The target is a DUF7344 domain-containing protein from Haladaptatus sp. W1.

Target sequence: MNDGEHQHEAGEDTLSTAELHAVLMSEERRQVLQFFLERDESVATMNEVANHLAAPDGGFEEPERAKMALHHALLPKLADTGVLEYDSQSNRTRYRGHKRLEALLSVTSVA

Starting nanobody, numbered sequentially along the chain: EVQLVESGGGLVQAGGSLGLSCSASGLTYPSLAMGWYRQAPGKQREFVARIFTSGRTSYADTVKGRFTISRDNAKNTVYLQMNSLKPEDTAVYYCSSMLSKNDRYWGQGTLVTVSS

Structure prediction before any mutation:
Amino acid sequence: MNDGEHQHEAGEDTLSTAELHAVLMSEERRQVLQFFLERDESVATMNEVANHLAAPDGGFEEPERAKMALHHALLPKLADTGVLEYDSQSNRTRYRGHKRLEALLSVTSVA
Amino acid sequence: EVQLVESGGGLVQAGGSLGLSCSASGLTYPSLAMGWYRQAPGKQREFVARIFTSGRTSYADTVKGRFTISRDNAKNTVYLQMNSLKPEDTAVYYCSSMLSKNDRYWGQGTLVTVSS
């Protein structure tokens, strides 16, 4: 059954609630999502996302370490959910959105 | 079905203060974030401030230190306290409710005029 959800390219709503929670257990993945929610643009460069993660209350001491984590781990994992698309050749990320993941993020960030 | 109603707009002298509020109705669950945008005559709408359900806030650089956004989740209401107002702050202020990144609602706007 296809319900017309906009995030269908990566397997619409096939993720269980447990899988969504697992994605959000990483503080770094939550920070990437929050970066895109705090801005109106949907496309960002690696440098822009990395600078966010390396901000004073971020999880990384410097942008270069954040870039390595984004490229090798954080962006690929988030892309698997369909919330964003990551182009490793251009180092650009396009945020697509994911209603269930975003709703869960809003309640977990209070911690 | 979702309606956002702004209030608190008006005329104020430069250096003064003004508080805006926005009540949301028709929501079946709390929005992810609420915020304020503004549009001056002949200009494009620009972001002013946003507050998430968690209480996290963000501000445009042009208003940091002068404007404060807050919300009452129980009332689905967002507030914007504007201090040290400048003529450049003159605009129609629009309330925004973000249900998701791609699903946003807008109010009709309230006019704020700052005279020199």

All structures and binding outcomes here come from prediction, and none has been measured.

## Trial 1: Arg50Tyr, Ser54Thr

What do these two mutations in the binder's CDR2 do?

Prediction: They are expected to reduce affinity greatly. Arg50 forms a salt bridge with target Asp40 and a hydrogen bond to the backbone of target Glu38, while Ser54 rests against target Ser109. The variant has no reliable modelled pose. Tyrosine cannot supply the salt bridge, a plausible cause, but the mutations are not tested separately. The starting design remains the parent sequence.

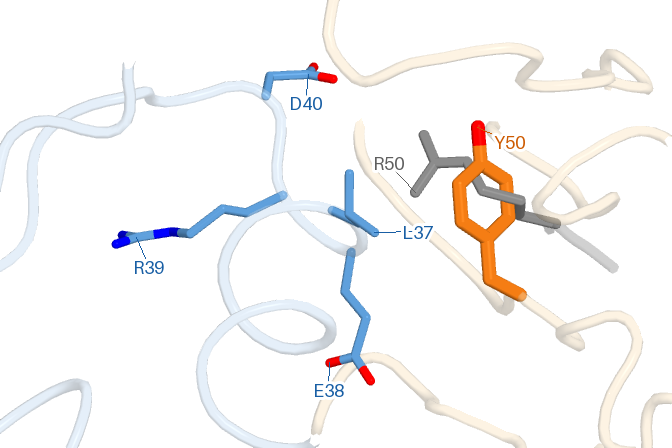
Arg50Tyr beside target Glu38 and Asp40, with the old side chain gray, the new one orange and target residues blue. The close-ups each come from a single predicted structure, whose polar contacts are dashed; only those that persist from model to model count as bonds in the text.

## Trial 2: Ser54Thr, Asn102Pro

What if Ser54Thr is paired with a proline in CDR3?

Prediction: The variant comes out far behind in the prediction, again without a dependable pose. Binder Asn102 hydrogen-bonds to the backbone of target Arg96. Proline lacks that side-chain amide and constrains the loop, though Ser54Thr, common to both trials, could also be responsible. Neither is kept.

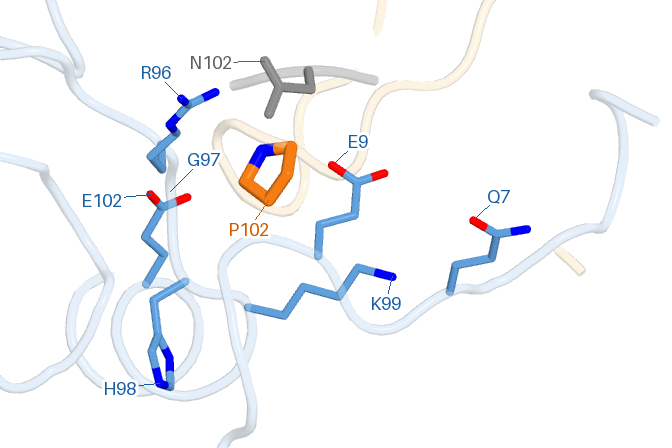
Asn102Pro near target Arg96, Gly97 and Lys99.

## Trial 3: Lys101Phe

How does an aromatic ring compare with lysine at this CDR3 position?

Prediction: The variant is a far better predicted binder. Lys101 hydrogen-bonds to the backbone of target Phe36, Arg39 and Glu41 and lies against Leu37 and Tyr95. Phe101 gives up those bonds but packs against target Phe36, Leu37, Ser42 and Tyr95, keeping its own backbone bond to target Glu102. The ring probably fills this partly hydrophobic site without the cost of burying a charge. Lys101Phe enters the parent sequence.

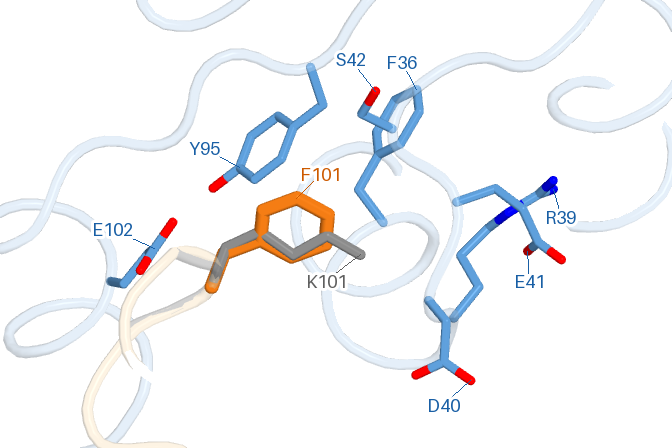
Lys101Phe among target Phe36, Ser42 and Tyr95.

## Trial 4: Arg104Asn

What follows when this CDR3 arginine becomes a short, neutral residue?

Prediction: The mutation is predicted to impair binding severely. Binder Arg104 forms a salt bridge with target Asp40, and with asparagine the complex cannot be modelled with confidence. Asparagine has neither the charge nor the reach, which suggests that the bridge matters even with binder Arg50 on the same aspartate. Arg104 stays.

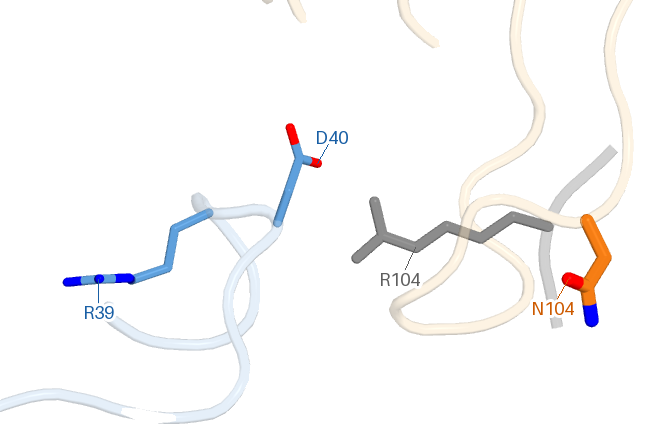
Arg104Asn, laid onto the parent's pose, near target Arg39 and Asp40.

## Trial 5: Asn102Arg, Arg104Met

What happens when CDR3 gains an arginine at one position and loses one at another?

Prediction: The pair is expected to reduce affinity sharply, and no trustworthy pose emerges. Methionine is long but cannot replace the salt bridge from binder Arg104 to target Asp40. Arg102 could also bring a positive charge near target Arg96, whose backbone Asn102 bonds to. Either might contribute, and both are dropped.

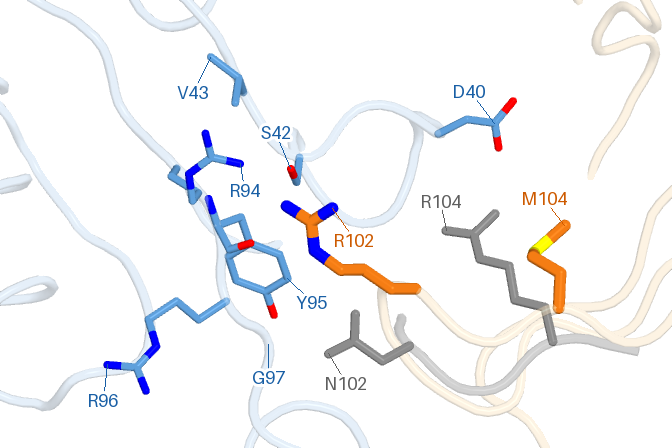
Asn102Arg and Arg104Met, laid onto the parent's pose, near target Asp40 and Arg96.

## Trial 6: Leu32Tyr, Phe101Arg

How does the binder fare with tyrosine in CDR1 and arginine at position 101?

Prediction: It is a much poorer predicted binder, with an uncertain pose. In the parent sequence, Leu32 touches target Glu102 and Phe101 sits against target Phe36, Leu37 and Tyr95. Arginine may suit that site less well than the ring, or tyrosine may crowd the neighbouring helix. The parent sequence is unchanged.

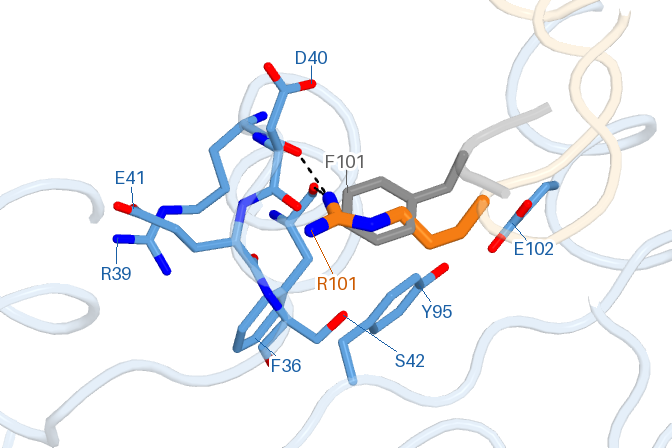
Phe101Arg near target Phe36, Tyr95 and Glu102.

## Trial 7: Arg56Thr, Arg104Phe

What is the effect of replacing an arginine in each of CDR2 and CDR3?

Prediction: The variant falls far behind in the prediction and has no credible pose. Binder Arg56 leans on target Gln34 and pairs with Glu38, while binder Arg104 pairs with target Asp40. Neither replacement can form a salt bridge. Since changing Arg104 alone was already damaging, this says little about Arg56. Both arginines stay.

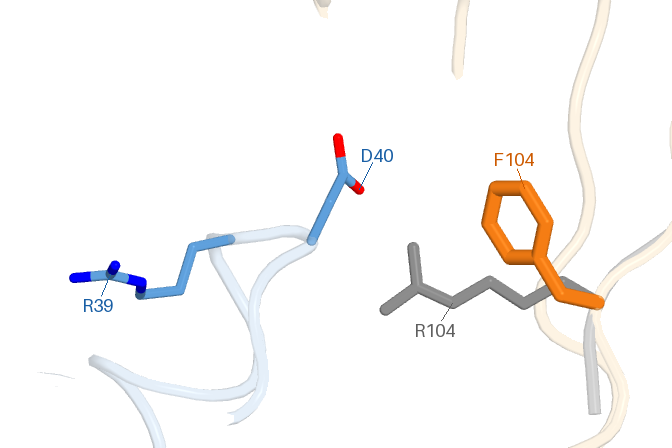
Arg104Phe, laid onto the parent's pose, beside target Arg39 and Asp40.

## Trial 8: Leu32Ile, Ser54Asn

What do these modest changes to CDR1 and CDR2 bring?

Prediction: Together they are predicted to improve binding. Where Leu32 touches only target Glu102, Ile32 also reaches Leu37 and Ser106, so its branched shape may fit better between these helical residues. Ser54 grazes target Ser106, and Asn54 brushes a longer stretch from Leu105 to Val110. The credit cannot be divided, and both join the parent sequence.

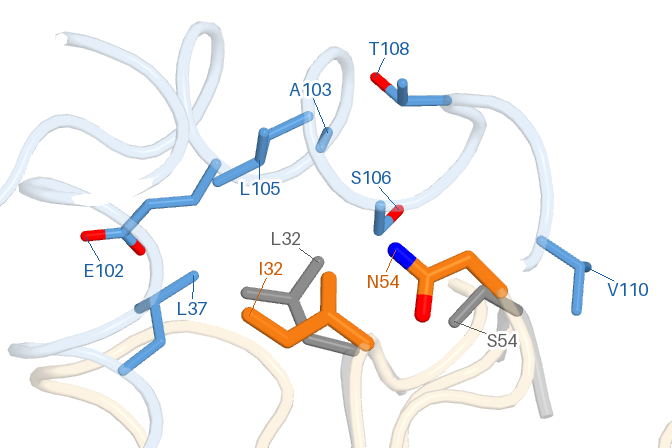
Leu32Ile and Ser54Asn near target Leu37, Glu102 and Ser106.

## Trial 9: Ser58Ile, Asn102Phe

How do two polar-to-hydrophobic mutations, in CDR2 and CDR3, affect the binder?

Prediction: They are expected to enhance affinity. Ile58 lies against target Glu38, as serine did. Binder Phe102 trades the hydrogen bond to the backbone of target Arg96 for packing against Ser42 and Arg96. Elsewhere, binder Arg50 gains a bond to the backbone of target Leu37, and Phe101 gains contact with target Asp40. Closer overall packing may explain the gain, though neither mutation is isolated. Both are carried forward.

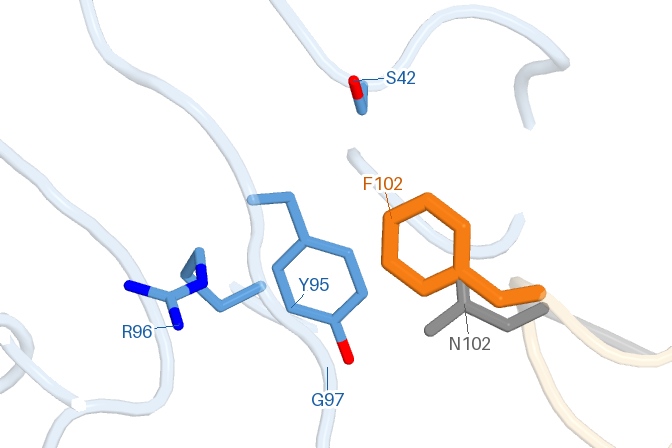
Asn102Phe beside target Ser42 and Arg96.

## Trial 10: Thr53Ser

What does removing a methyl group from this CDR2 residue do?

Prediction: Predicted binding is essentially unchanged. Threonine and serine both hydrogen-bond to the backbone of target Ser106, so the methyl group seems to add little. The parent sequence keeps Thr53.

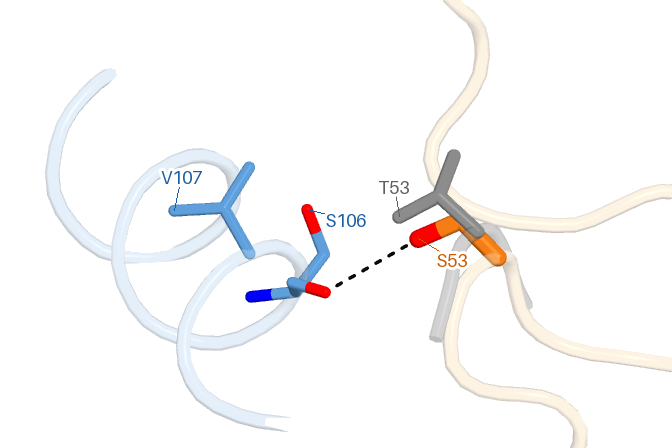
Thr53Ser beside target Ser106 and Val107.

## Trial 11: Phe101Ile, Phe102Arg

What happens when both CDR3 phenylalanines are replaced?

Prediction: The variant is a far poorer predicted binder. Ile101 still touches target Leu37, Tyr95 and Glu102, but loses Phe36 and the loop from Asp40 to Ser42. Binder Arg102 bonds to the backbone of target Arg96 while placing like charges close together. Binder Arg104 also loses a bond to the backbone of target Arg39, although Arg56 gains packing against target Glu38. Lost packing and repulsion probably outweigh the new contacts. Neither mutation is kept.

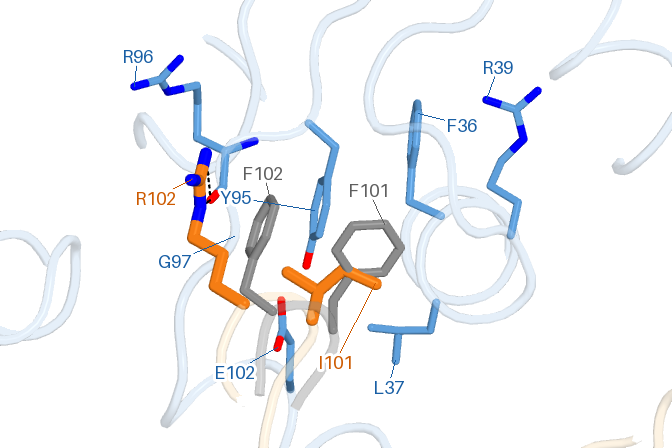
Phe101Ile and Phe102Arg near target Phe36, Tyr95 and Arg96.

## Trial 12: Phe101Tyr

What difference does a hydroxyl on the ring at position 101 make?

Prediction: It is predicted to impair binding heavily. The binder shifts, and Tyr101 only grazes target Leu37, leaving the site that phenylalanine filled. Binder Asn54 loses its backbone bond with target Ser106, Phe102 loses target Ser42, and Arg104 loses its bond to target Arg39. The site may lack room for a hydroxyl at the ring's tip. Phe101 stays.

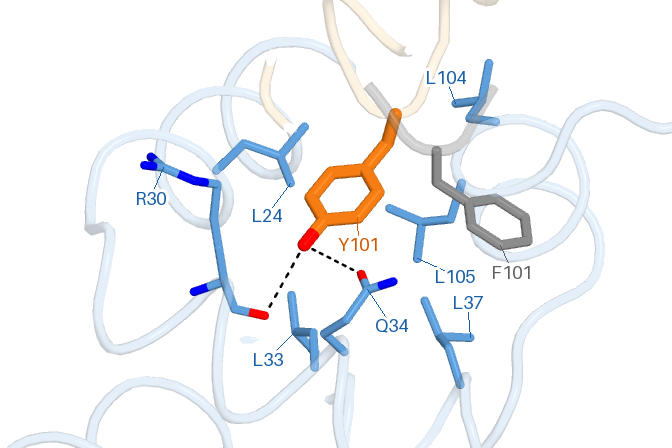
Phe101Tyr, with the old binder laid onto the new pose, near target Leu33, Gln34 and Leu37.

## Trial 13: Asn54Phe, Phe102Gln

What if CDR2 gains a phenylalanine while CDR3 loses one?

Prediction: This design comes out well behind in the prediction, by a large margin. Phe54 reaches target Gln34, Leu105 and Val110 but lacks the packing and backbone bond that Asn54 has with Ser106. Gln102 bonds to the backbone of target Arg96 instead of packing against Ser42 and Arg96.

Binder Met98 gains contact with target Leu37, and Arg56 shifts its packing from target Gln34 to Glu38, while Phe101 loses target Phe36 and Asp40. The mutations appear to unseat the central ring, though either could be the cause. Both are discarded.

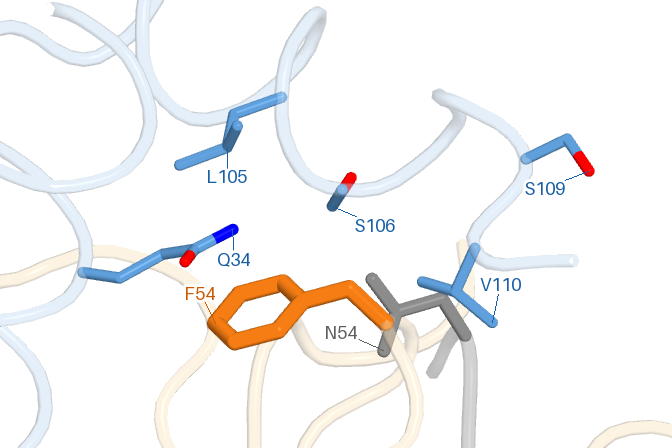
Asn54Phe near target Gln34, Leu105 and Val110.

## Trial 14: Arg50Tyr, Asp103Glu

How does Arg50Tyr fare alongside a longer acidic residue in CDR3?

Prediction: The pair is expected to reduce affinity greatly, leaving no reliable pose. Binder Arg50 now bonds to the backbone of target Leu37 and Glu38 as well as pairing with Asp40, whereas Asp103 makes only faint contact with target Lys99. Losing the arginine is the likelier cause, in keeping with trial 1, but is not tested alone. The parent sequence stands.

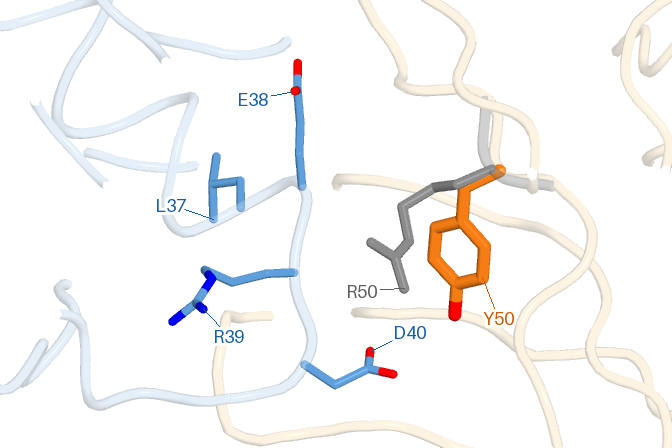
Arg50Tyr, laid onto the parent's pose, near target Leu37, Glu38 and Asp40.

## Trial 15: Ser100Arg

What does a long, basic side chain do at this CDR3 position?

Prediction: It makes a much poorer predicted binder, whose placement is uncertain. Binder Ser100 lies against target Lys99, so arginine may bring both crowding and charge repulsion. Ser100 is retained.

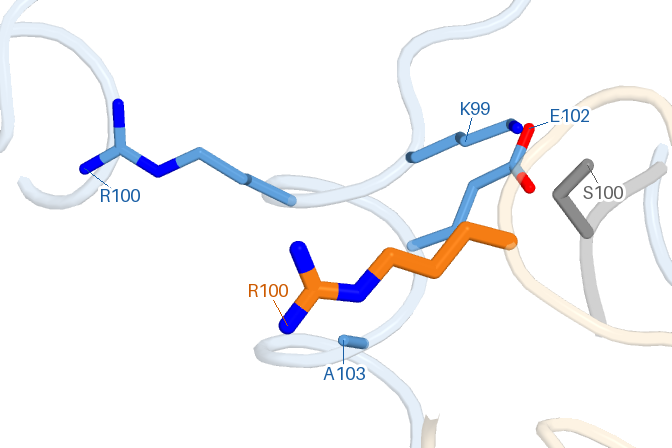
Ser100Arg, laid onto the parent's pose, near target Lys99 and Arg100.

## Trial 16: Phe101Val

How does a small, branched side chain perform at position 101?

Prediction: It is predicted to impair binding severely. Like isoleucine, Val101 keeps contact with target Leu37 and Tyr95 and the backbone bond to Glu102, but misses Phe36 and the loop from Asp40 to Ser42. Hydrophobicity alone seems insufficient without the ring's reach and shape. Phe101 remains.

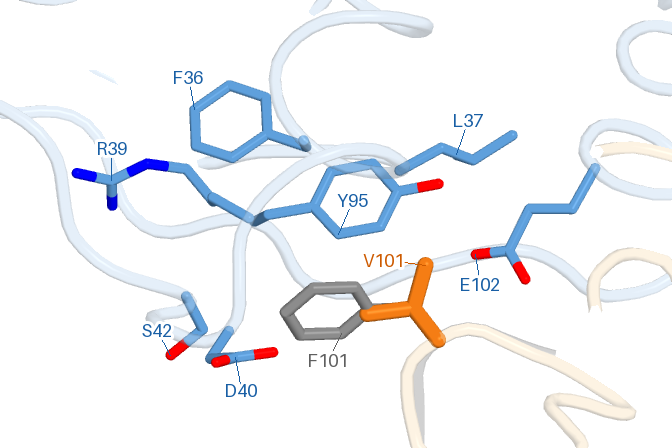
Phe101Val near target Phe36, Leu37 and Tyr95.

## Trial 17: Asp103Gln

What happens when this CDR3 aspartate becomes a neutral amide?

Prediction: The variant comes out about level in the prediction. Binder Asp103 only skims target Lys99, while Gln103 hydrogen-bonds to it. The new bond may simply offset the lost charge attraction. Asp103 is kept.

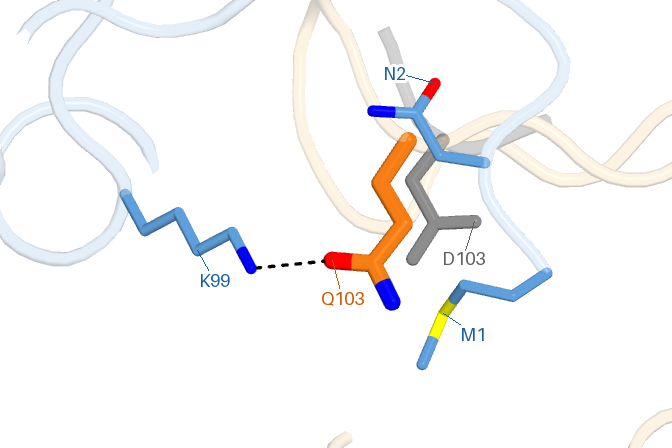
Asp103Gln near target Lys99.

## What the predictions favor

The best design comes from trial 9 and carries Leu32Ile, Ser54Asn, Ser58Ile, Lys101Phe and Asn102Phe. It is a far better predicted binder than the starting nanobody, with a confidently modelled interface.

Final sequence: EVQLVESGGGLVQAGGSLGLSCSASGLTYPSIAMGWYRQAPGKQREFVARIFTNGRTIYADTVKGRFTISRDNAKNTVYLQMNSLKPEDTAVYYCSSMLSFFDRYWGQGTLVTVSS

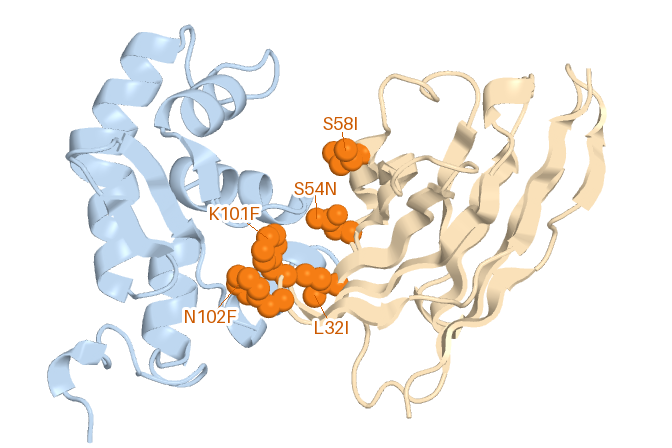
The final complex, with the target pale blue, the binder pale orange and the side chains that differ from the start as orange spheres.

The predictions favor phenylalanine at binder position 101, set among target Phe36, Leu37, Tyr95 and the Asp40 to Ser42 loop. Lysine, valine and tyrosine all do far worse there. They also favor arginines at binder positions 50 and 104, which pair with target Asp40 while framework Tyr37 hydrogen-bonds to it. The evidence is most direct for Arg104.

Around this core, binder Phe52, Arg56 and Ile58 meet target Glu38, Ile32 lies against target Leu37, Glu102 and Ser106, Asn54 meets target Ser106, and Phe102 covers target Ser42 and Arg96. The mutations among these are supported only as pairs. Binder position 53 accepts threonine or serine, and position 103 aspartate or glutamine.

The predictions argue against removing the positive charges that face target Asp40 or altering the ring at binder position 101. They also discourage arginine at binder position 100, beside target Lys99, and less certainly at position 102, beside target Arg96.